# A nanobody on the helices of a 23S rRNA-intervening sequence protein

The surface covered by this nanobody was a helical patch of mixed charged and hydrophobic side chains on the 23S rRNA-intervening sequence protein from Bacteroidota. All structures and binding effects here were predicted by computer, and none was measured in an experiment.

Target sequence: MQRNEQTKDLPIYKKGEEIYELVSKIVDLIPENNTDLQMVKKEILTDSLLLMVKVAGAEAGALYDVKMECATIIRKAAHNLIVQYHNLEMFNFEEVEYYKMVRDLVEEYRLLFIDWVASFDQSNYMIDRWGLFNPPGVNPDDAGPDDDIPFNPDDFNFED

Starting nanobody: QVQLQESGGGLVMTGGSLRLSCAVSGRTDILKSMAWFRQAPGKEREFVSGMRLINGNTYSADSVKDRFTISRDKTKNTVYLQMNSLKPEDTAVYYCAASRISLRDGYFKERLMDYWGQGTQVTVSS

Computed backbone of the complex, before any changes:
Amino acid sequence: MQRNEQTKDLPIYKKGEEIYELVSKIVDLIPENNTDLQMVKKEILTDSLLLMVKVAGAEAGALYDVKMECATIIRKAAHNLIVQYHNLEMFNFEEVEYYKMVRDLVEEYRLLFIDWVASFDQSNYMIDRWGLFNPPGVNPDDAGPDDDIPFNPDDFNFED
Amino acid sequence: QVQLQESGGGLVMTGGSLRLSCAVSGRTDILKSMAWFRQAPGKEREFVSGMRLINGNTYSADSVKDRFTISRDKTKNTVYLQMNSLKPEDTAVYYCAASRISLRDGYFKERLMDYWGQGTQVTVSS
């Protein structure tokens, strides 16, 4: 996924980079011969990366429903990161104290996420005919600019 | 690249003062924390004082709190360590370090630092 320089300047994107850097340093401490911890490593690296990649995807897509979809993926990834502390403890990761800082940074990310979602332009949308990602007050059956499409009037959801 | 260069070390009498400087150059925009560490002969490198750059909050090891103060001059891209009431046990090589992570109190660990200076010797004589 390609991101522009304006996306890199967003506070939420910068916080995501910071979380990813911290996670990367922590997982380097996981013993290579511990299969359970190596699985957790893969999961937290993936989830921490989503905190950046899906901000970039939302900003590139720009439409409200695309941004909201990216936001839901981020929320799940952030939740997964928080709960992984328990798995690291359960599998006896000796350096688990470092991971407490990950939870603190994710909480800071969450505050920025609230502001970021509030900034989504609710007037920049296509009607989501599946009813999941419409702005407030927009219904899936409302009349819209895609009413002129004769074969399939459903909206087009172009993901990058 | 980020480069860190310490200066201001030297010989000082017990009870004296010194100010260390750390000139920061290169990609300074990616740095989130700055810290001073020290290493006495035969000992492991230890945290002395650190700063979160976003808000200027500072943290110090218990052994130096109330005697050492970390500060910065944003216009000169320079971080300082003001060292007062020096004791012989403060004798060490002092290192400037920087991290891309905005570290909290208790998390200024050597392995979380991304960039290191070459160090400057401080010797406190009796």

Numbering runs sequentially along each chain, without an antibody scheme. The starting nanobody met the target mainly through its CDR3 loop. Each mutant was built on the current lead, the best design up to that point, and compared with it.

## CDR3 and the surface around target M101

The first mutant swapped R to E at position 104 and R to S at position 111, and came out behind in the prediction. Binder R104 had formed a salt bridge with target D104, while R111 had rested against target L29. The mutant could not be placed reliably, but an acid facing an acid was a plausible cost.

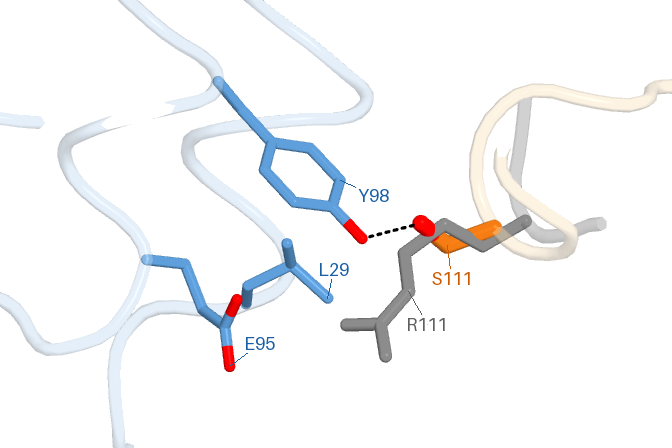
R to S at position 111 near target L29, E95 and Y98, with the old side chain gray, the new one orange and target residues blue. Dashes in these pictures mark polar contacts in a single prediction; the text goes by what most predictions agree on, which may be fewer bonds.

Swapping L to E at position 103 and L to D at position 112 put the design far behind. The leucines had touched target M101 and target K25 and Y98, respectively. No dependable structure emerged, though charges probably suited these greasy contacts poorly.

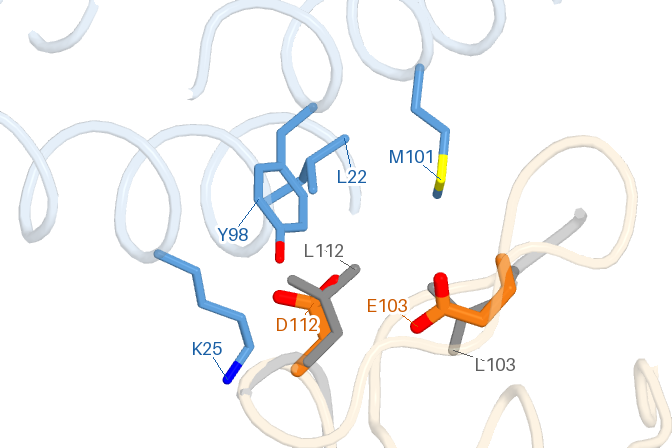
L to E at position 103 and L to D at position 112, overlaid on the earlier pose beside target K25, Y98 and M101.

With R to K at position 100 and L to Y at position 112, the next mutant fell far behind in the prediction. Binder R100 had paired with target E21 while lying near the like charge of target K25. Lysine kept the charge, and tyrosine brought a ring and hydroxyl to 112, but their placement was uncertain.

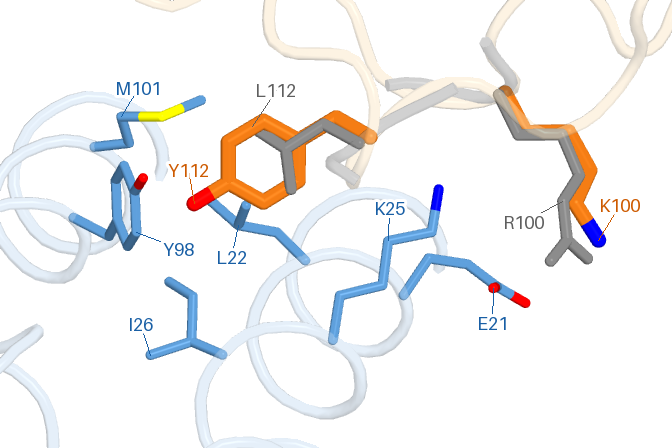
R to K at position 100 and L to Y at position 112, with target E21, K25 and Y98.

K to I at position 32 plus I to N at position 101 also came out far behind. Binder K32, in CDR1, had only grazed target K14 and E18, whereas I101 had nestled against target E21, L22 and K25. Polar asparagine may have been a poor substitute there, although the new contacts were unresolved.

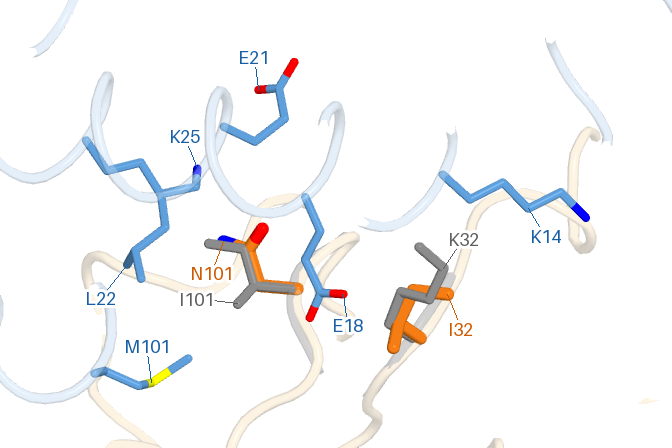
K to I at position 32 and I to N at position 101, overlaid on the earlier pose near target E18, E21 and L22.

A mutant carrying L to I at position 103 and R to H at position 104 came out behind. Its binding geometry was unclear. Mostly neutral histidine would be expected to weaken the pairing with target D104, and isoleucine might have fitted target M101 differently.

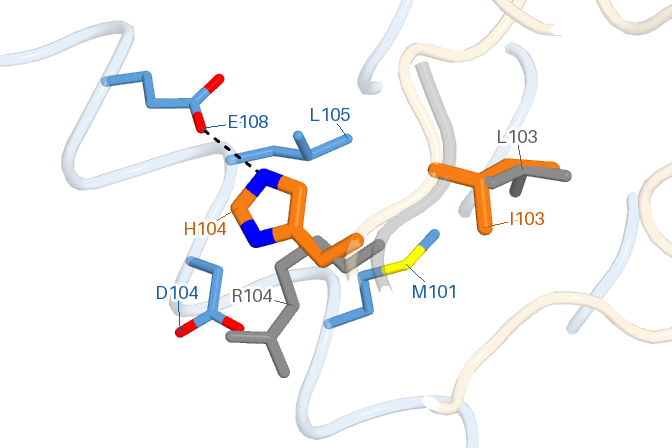
L to I at position 103 and R to H at position 104, beside target M101 and D104.

At the same sites, L to R at position 103 and R to G at position 104 landed far behind. These swaps replaced the hydrophobic partner of target M101 with a charge and removed the side chain that had reached target D104. Either could have hurt, and no trustworthy structure separated them.

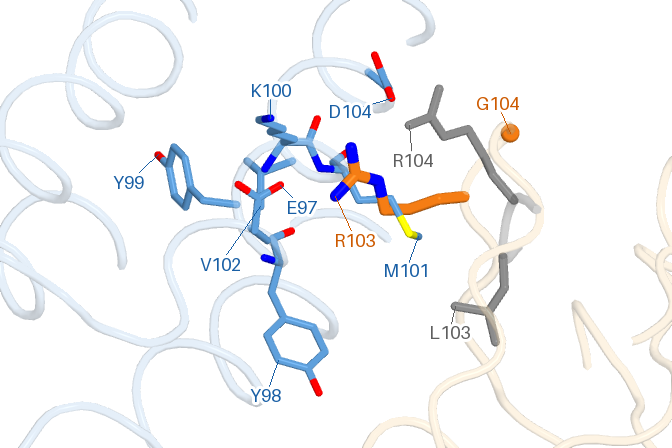
L to R at position 103 and R to G at position 104, overlaid on the earlier pose near target Y98, M101 and D104.

## The patch spanning target L22, K25 and Y98

R to K at position 100 with L to F at position 112 came out ahead in the prediction, and both swaps entered the current lead. Binder K100 kept the salt bridge to target E21 without sitting close to target K25. Where leucine had touched target K25 and Y98, F112 also reached target L22, I26 and M101.

The earlier tyrosine mutant had carried the same lysine, so a single hydroxyl at 112 separated a large loss from a gain. This hydrophobic spot probably had no room or no partner for it.

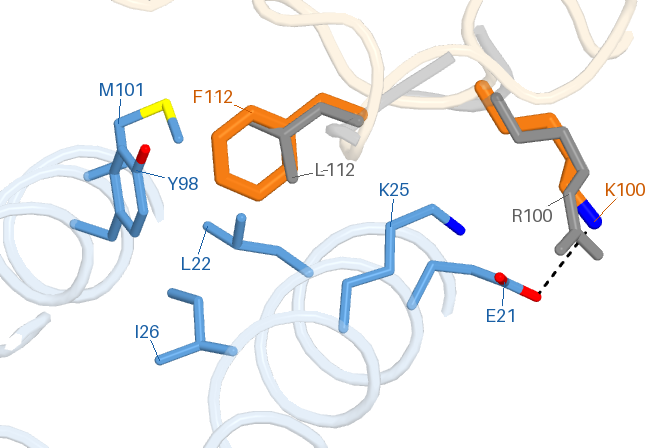
R to K at position 100 and L to F at position 112, among target E21, L22, K25, I26, Y98 and M101.

Next, I to L at position 101 and R to L at position 111 came out behind the current lead. Binder L101 retained isoleucine's partners and added target E18. L111 gave up arginine's hydrogen bond to target Y98 but lay against that ring and target L29. These contacts did not clearly explain the setback.

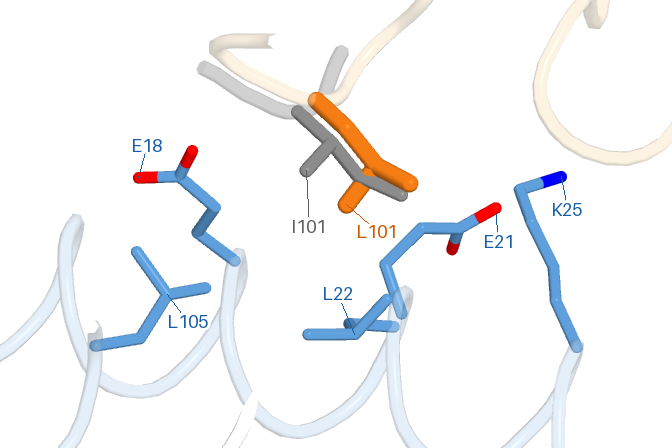
I to L at position 101, with target E18, E21, L22 and K25.

The prediction placed I to R at position 101 with Y to M at position 107 far behind. Binder Y107 had leaned on target Y98 and M101. With no reliable structure, both the loss of that ring and a long, charged side chain near target L22 and K25 remained possible causes.

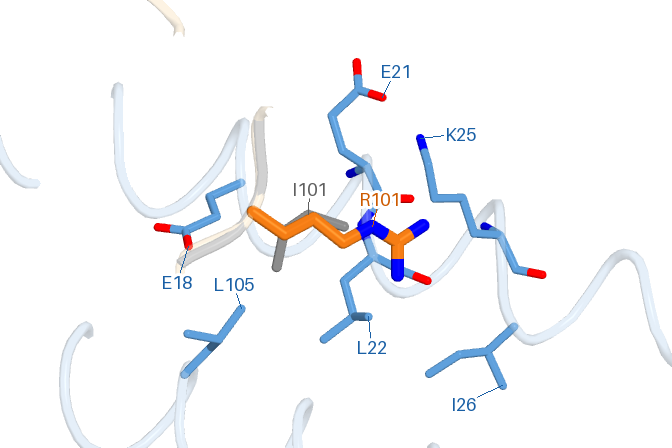
I to R at position 101, overlaid on the earlier pose beside target E21, L22 and K25.

Y to L at position 107 and D to T at position 114 likewise came out far behind. Leucine still touched target Y98 and M101, but threonine only brushed target E21 and K25, losing aspartate's salt bridge to the latter. Binder K109's contact and R111's hydrogen bond with target Y98 also vanished, as did F112's contact with target M101, suggesting a wider loosening of the loop.

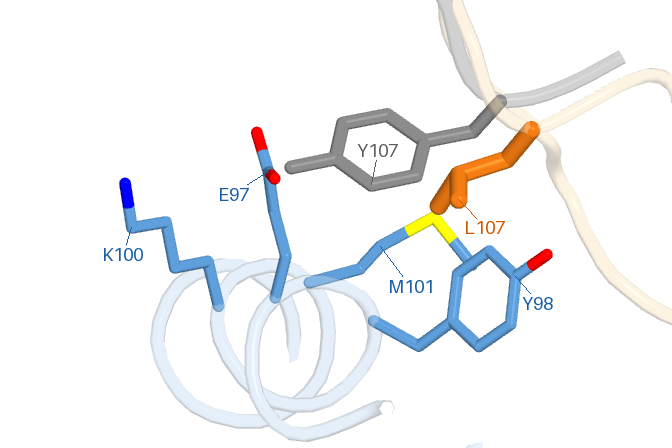
Y to L at position 107, near target E97, Y98 and M101.

Combining S to A at position 102 with L to P at position 103 left the mutant far behind. The backbone of binder S102 had hydrogen-bonded to target E18. Alanine could in principle do the same, but the adjacent proline may have distorted the loop and its contact with target M101. The structure was too uncertain to tell.

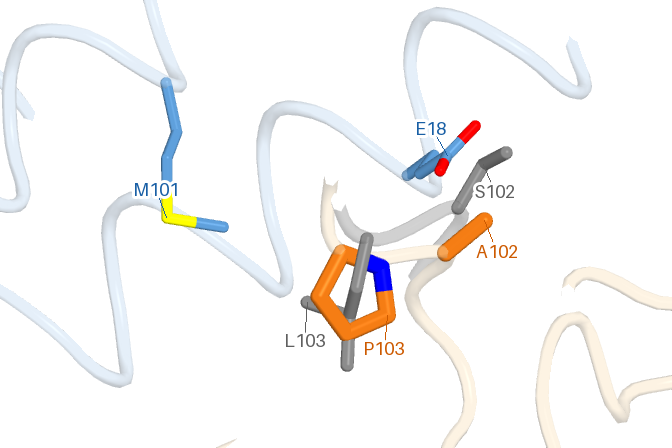
S to A at position 102 and L to P at position 103, with target E18 and M101.

I to L at position 101 and L to I at position 103 came out far behind in the prediction. No convincing placement was found. Because the swaps only moved side-chain branch points, the result suggested that shape mattered against target L22 and M101, beyond greasiness alone.

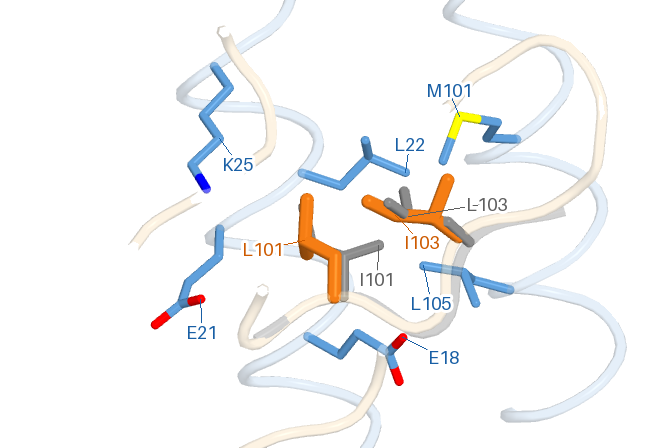
I to L at position 101 and L to I at position 103, beside target L22, K25 and M101.

## Around target D104 and E18

R to Y at position 104 and R to L at position 111 came out ahead, and both were carried forward. In the current lead, binder R104 had been paired with target E108. Tyrosine instead lay against target M101 and D104 and hydrogen-bonded to the latter, a plausible match for a boundary between greasy and acidic surface.

Binder L111 traded its predecessor's hydrogen bond to target Y98 for contact with target L29 while still touching the ring, and S102 gained a hydrogen bond to target E18. L111 had also appeared in a losing mutant, but neither swap was tested alone.

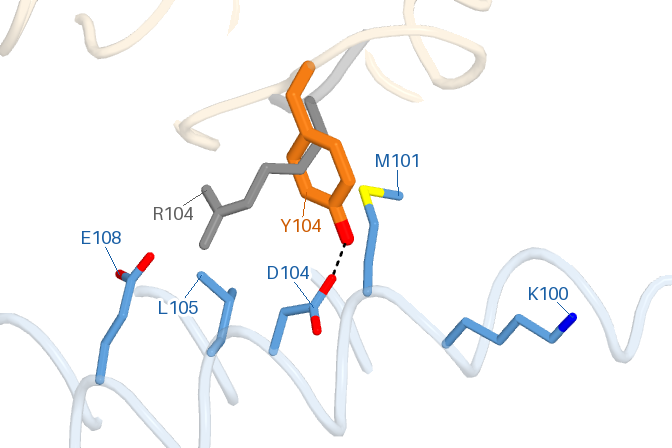
R to Y at position 104, with target M101, D104 and E108.

The mutant with K to H at position 32 and L to W at position 103 dropped far behind. Binder K32 had by now formed a salt bridge with target E18, whereas histidine made no lasting contact. Tryptophan kept target M101 and reached target L22 and K25, and binder I101 gained target E18.

However, binder F112 lost target L22, L111 lost target Y98, and S102 lost its new hydrogen bond. The bulky ring may have displaced its neighbours.

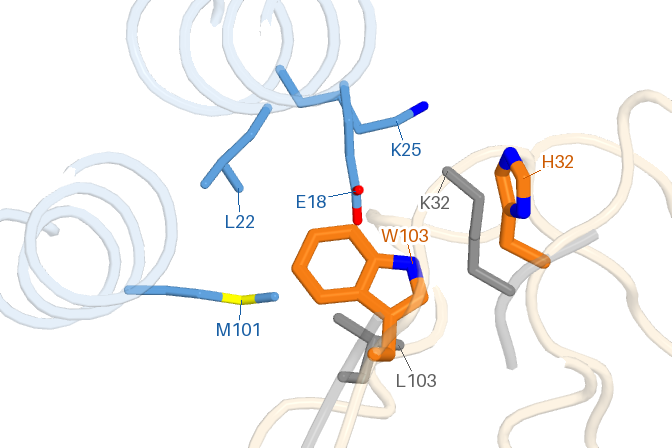
K to H at position 32 and L to W at position 103, among target E18, L22, K25 and M101.

K to L at position 32 together with I to S at position 54 came out ahead in the prediction and became the current lead. Binder L32 replaced the salt bridge to target E18 with simple packing, perhaps along the glutamate's carbon stem. Position 54, in CDR2, had no stable target contact before or after, so the contacts left the source of the gain unclear.

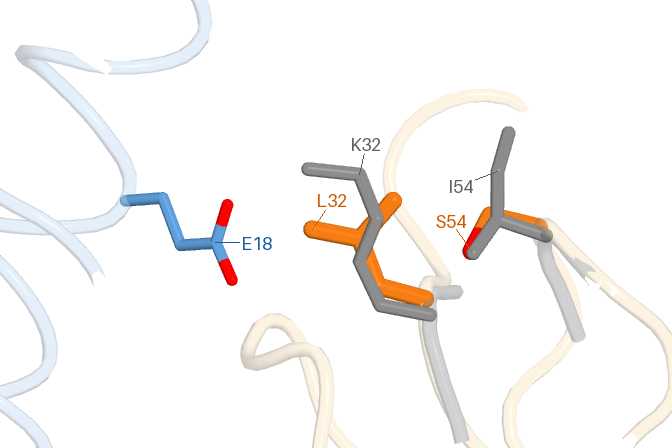
K to L at position 32 and I to S at position 54, with target E18.

## Along target K25, L29 and Y98

Swapping I to S at position 101 and D to E at position 114 sent the design far behind. Binder E114 preserved the salt bridge to target K25 and also packed against it. Serine only skimmed target E18, L22 and K25, making the loss of isoleucine's packing the likelier cause.

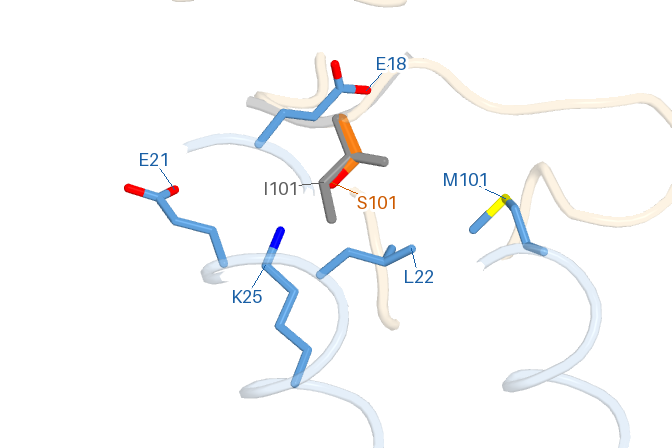
I to S at position 101, near target E18, E21, L22 and K25.

I to T at position 101 with L to Q at position 111 also came out far behind. Threonine still touched target L22 and hydrogen-bonded to target K25, while glutamine hydrogen-bonded to target Y98. Those bonds apparently could not repay the packing lost at both positions, or binder L103's lost contact with target M101.

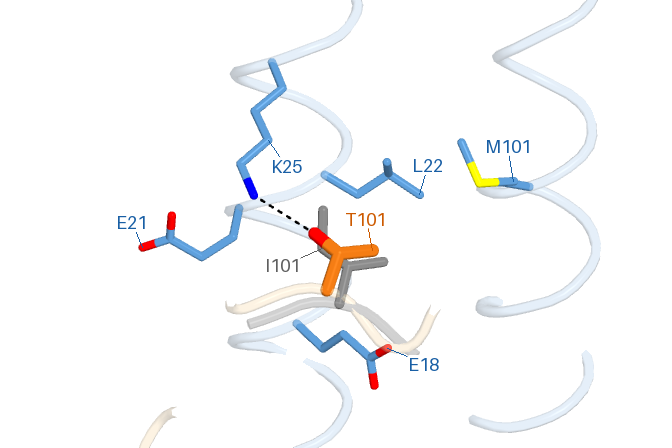
I to T at position 101, with target E21, L22, K25 and M101.

N to K at position 57 and K to E at position 109 came out about level in the prediction, and neither was kept. Neither side chain at 57 touched the target consistently. Binder E109 rested on target Y98 as lysine had, adding a hydrogen bond without evident benefit.

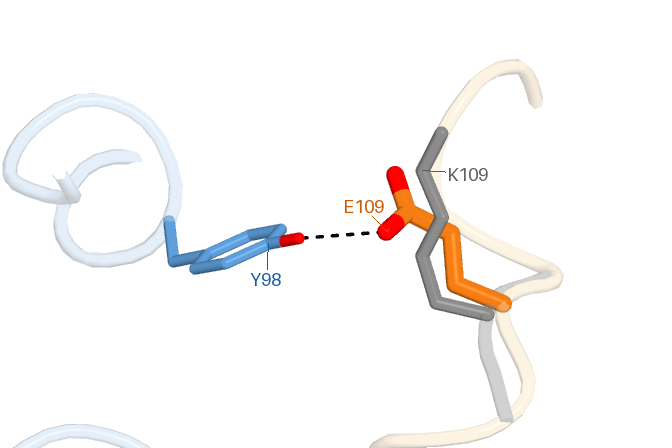
K to E at position 109, beside target Y98.

## The interface as a whole

The best design came out far ahead of the start in the prediction, with a confidently modelled interface. It carried K to L at position 32, I to S at position 54, R to K at position 100, R to Y at position 104, R to L at position 111 and L to F at position 112.

Final nanobody: QVQLQESGGGLVMTGGSLRLSCAVSGRTDILLSMAWFRQAPGKEREFVSGMRLSNGNTYSADSVKDRFTISRDKTKNTVYLQMNSLKPEDTAVYYCAASKISLYDGYFKELFMDYWGQGTQVTVSS

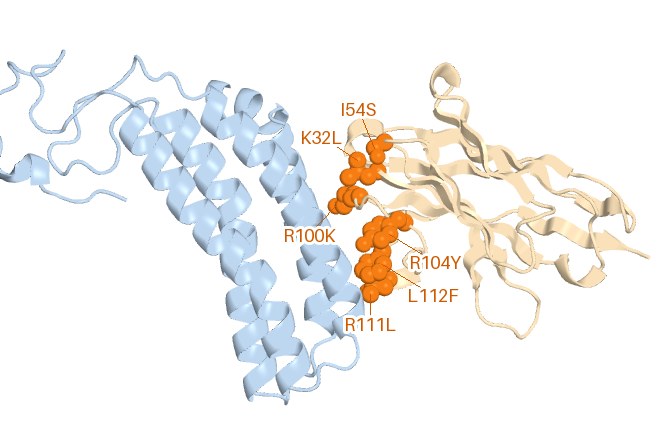
The final complex, with the target pale blue, the binder pale orange and side chains that differ from the start as orange spheres.

The predictions favored a closely fitted hydrophobic centre in CDR3: isoleucine at 101 against target E21, L22 and K25, leucine at 103 on target M101, and phenylalanine at 112 between target L22, K25, Y98 and M101. Tyrosines at 104 and 107 and leucine at 111 extended that cover toward target D104, Y98 and L29.

Around it, the favored binder paired K100 with target E21, D114 with target K25 and R52 with target E108, while S102 and L32 met target E18. Binder positions 57 and 109 appeared more tolerant.

Since swaps came in pairs, most single-position lessons remained inferences. Still, the predictions argued against polar or charged side chains at 101, 103 and 112, including tyrosine at 112, and against proline or tryptophan at 103. Even mutants that exchanged leucine and isoleucine at 101 or 103 fell behind, so the modelled surface seemed to need a particular shape as well as hydrophobic chemistry.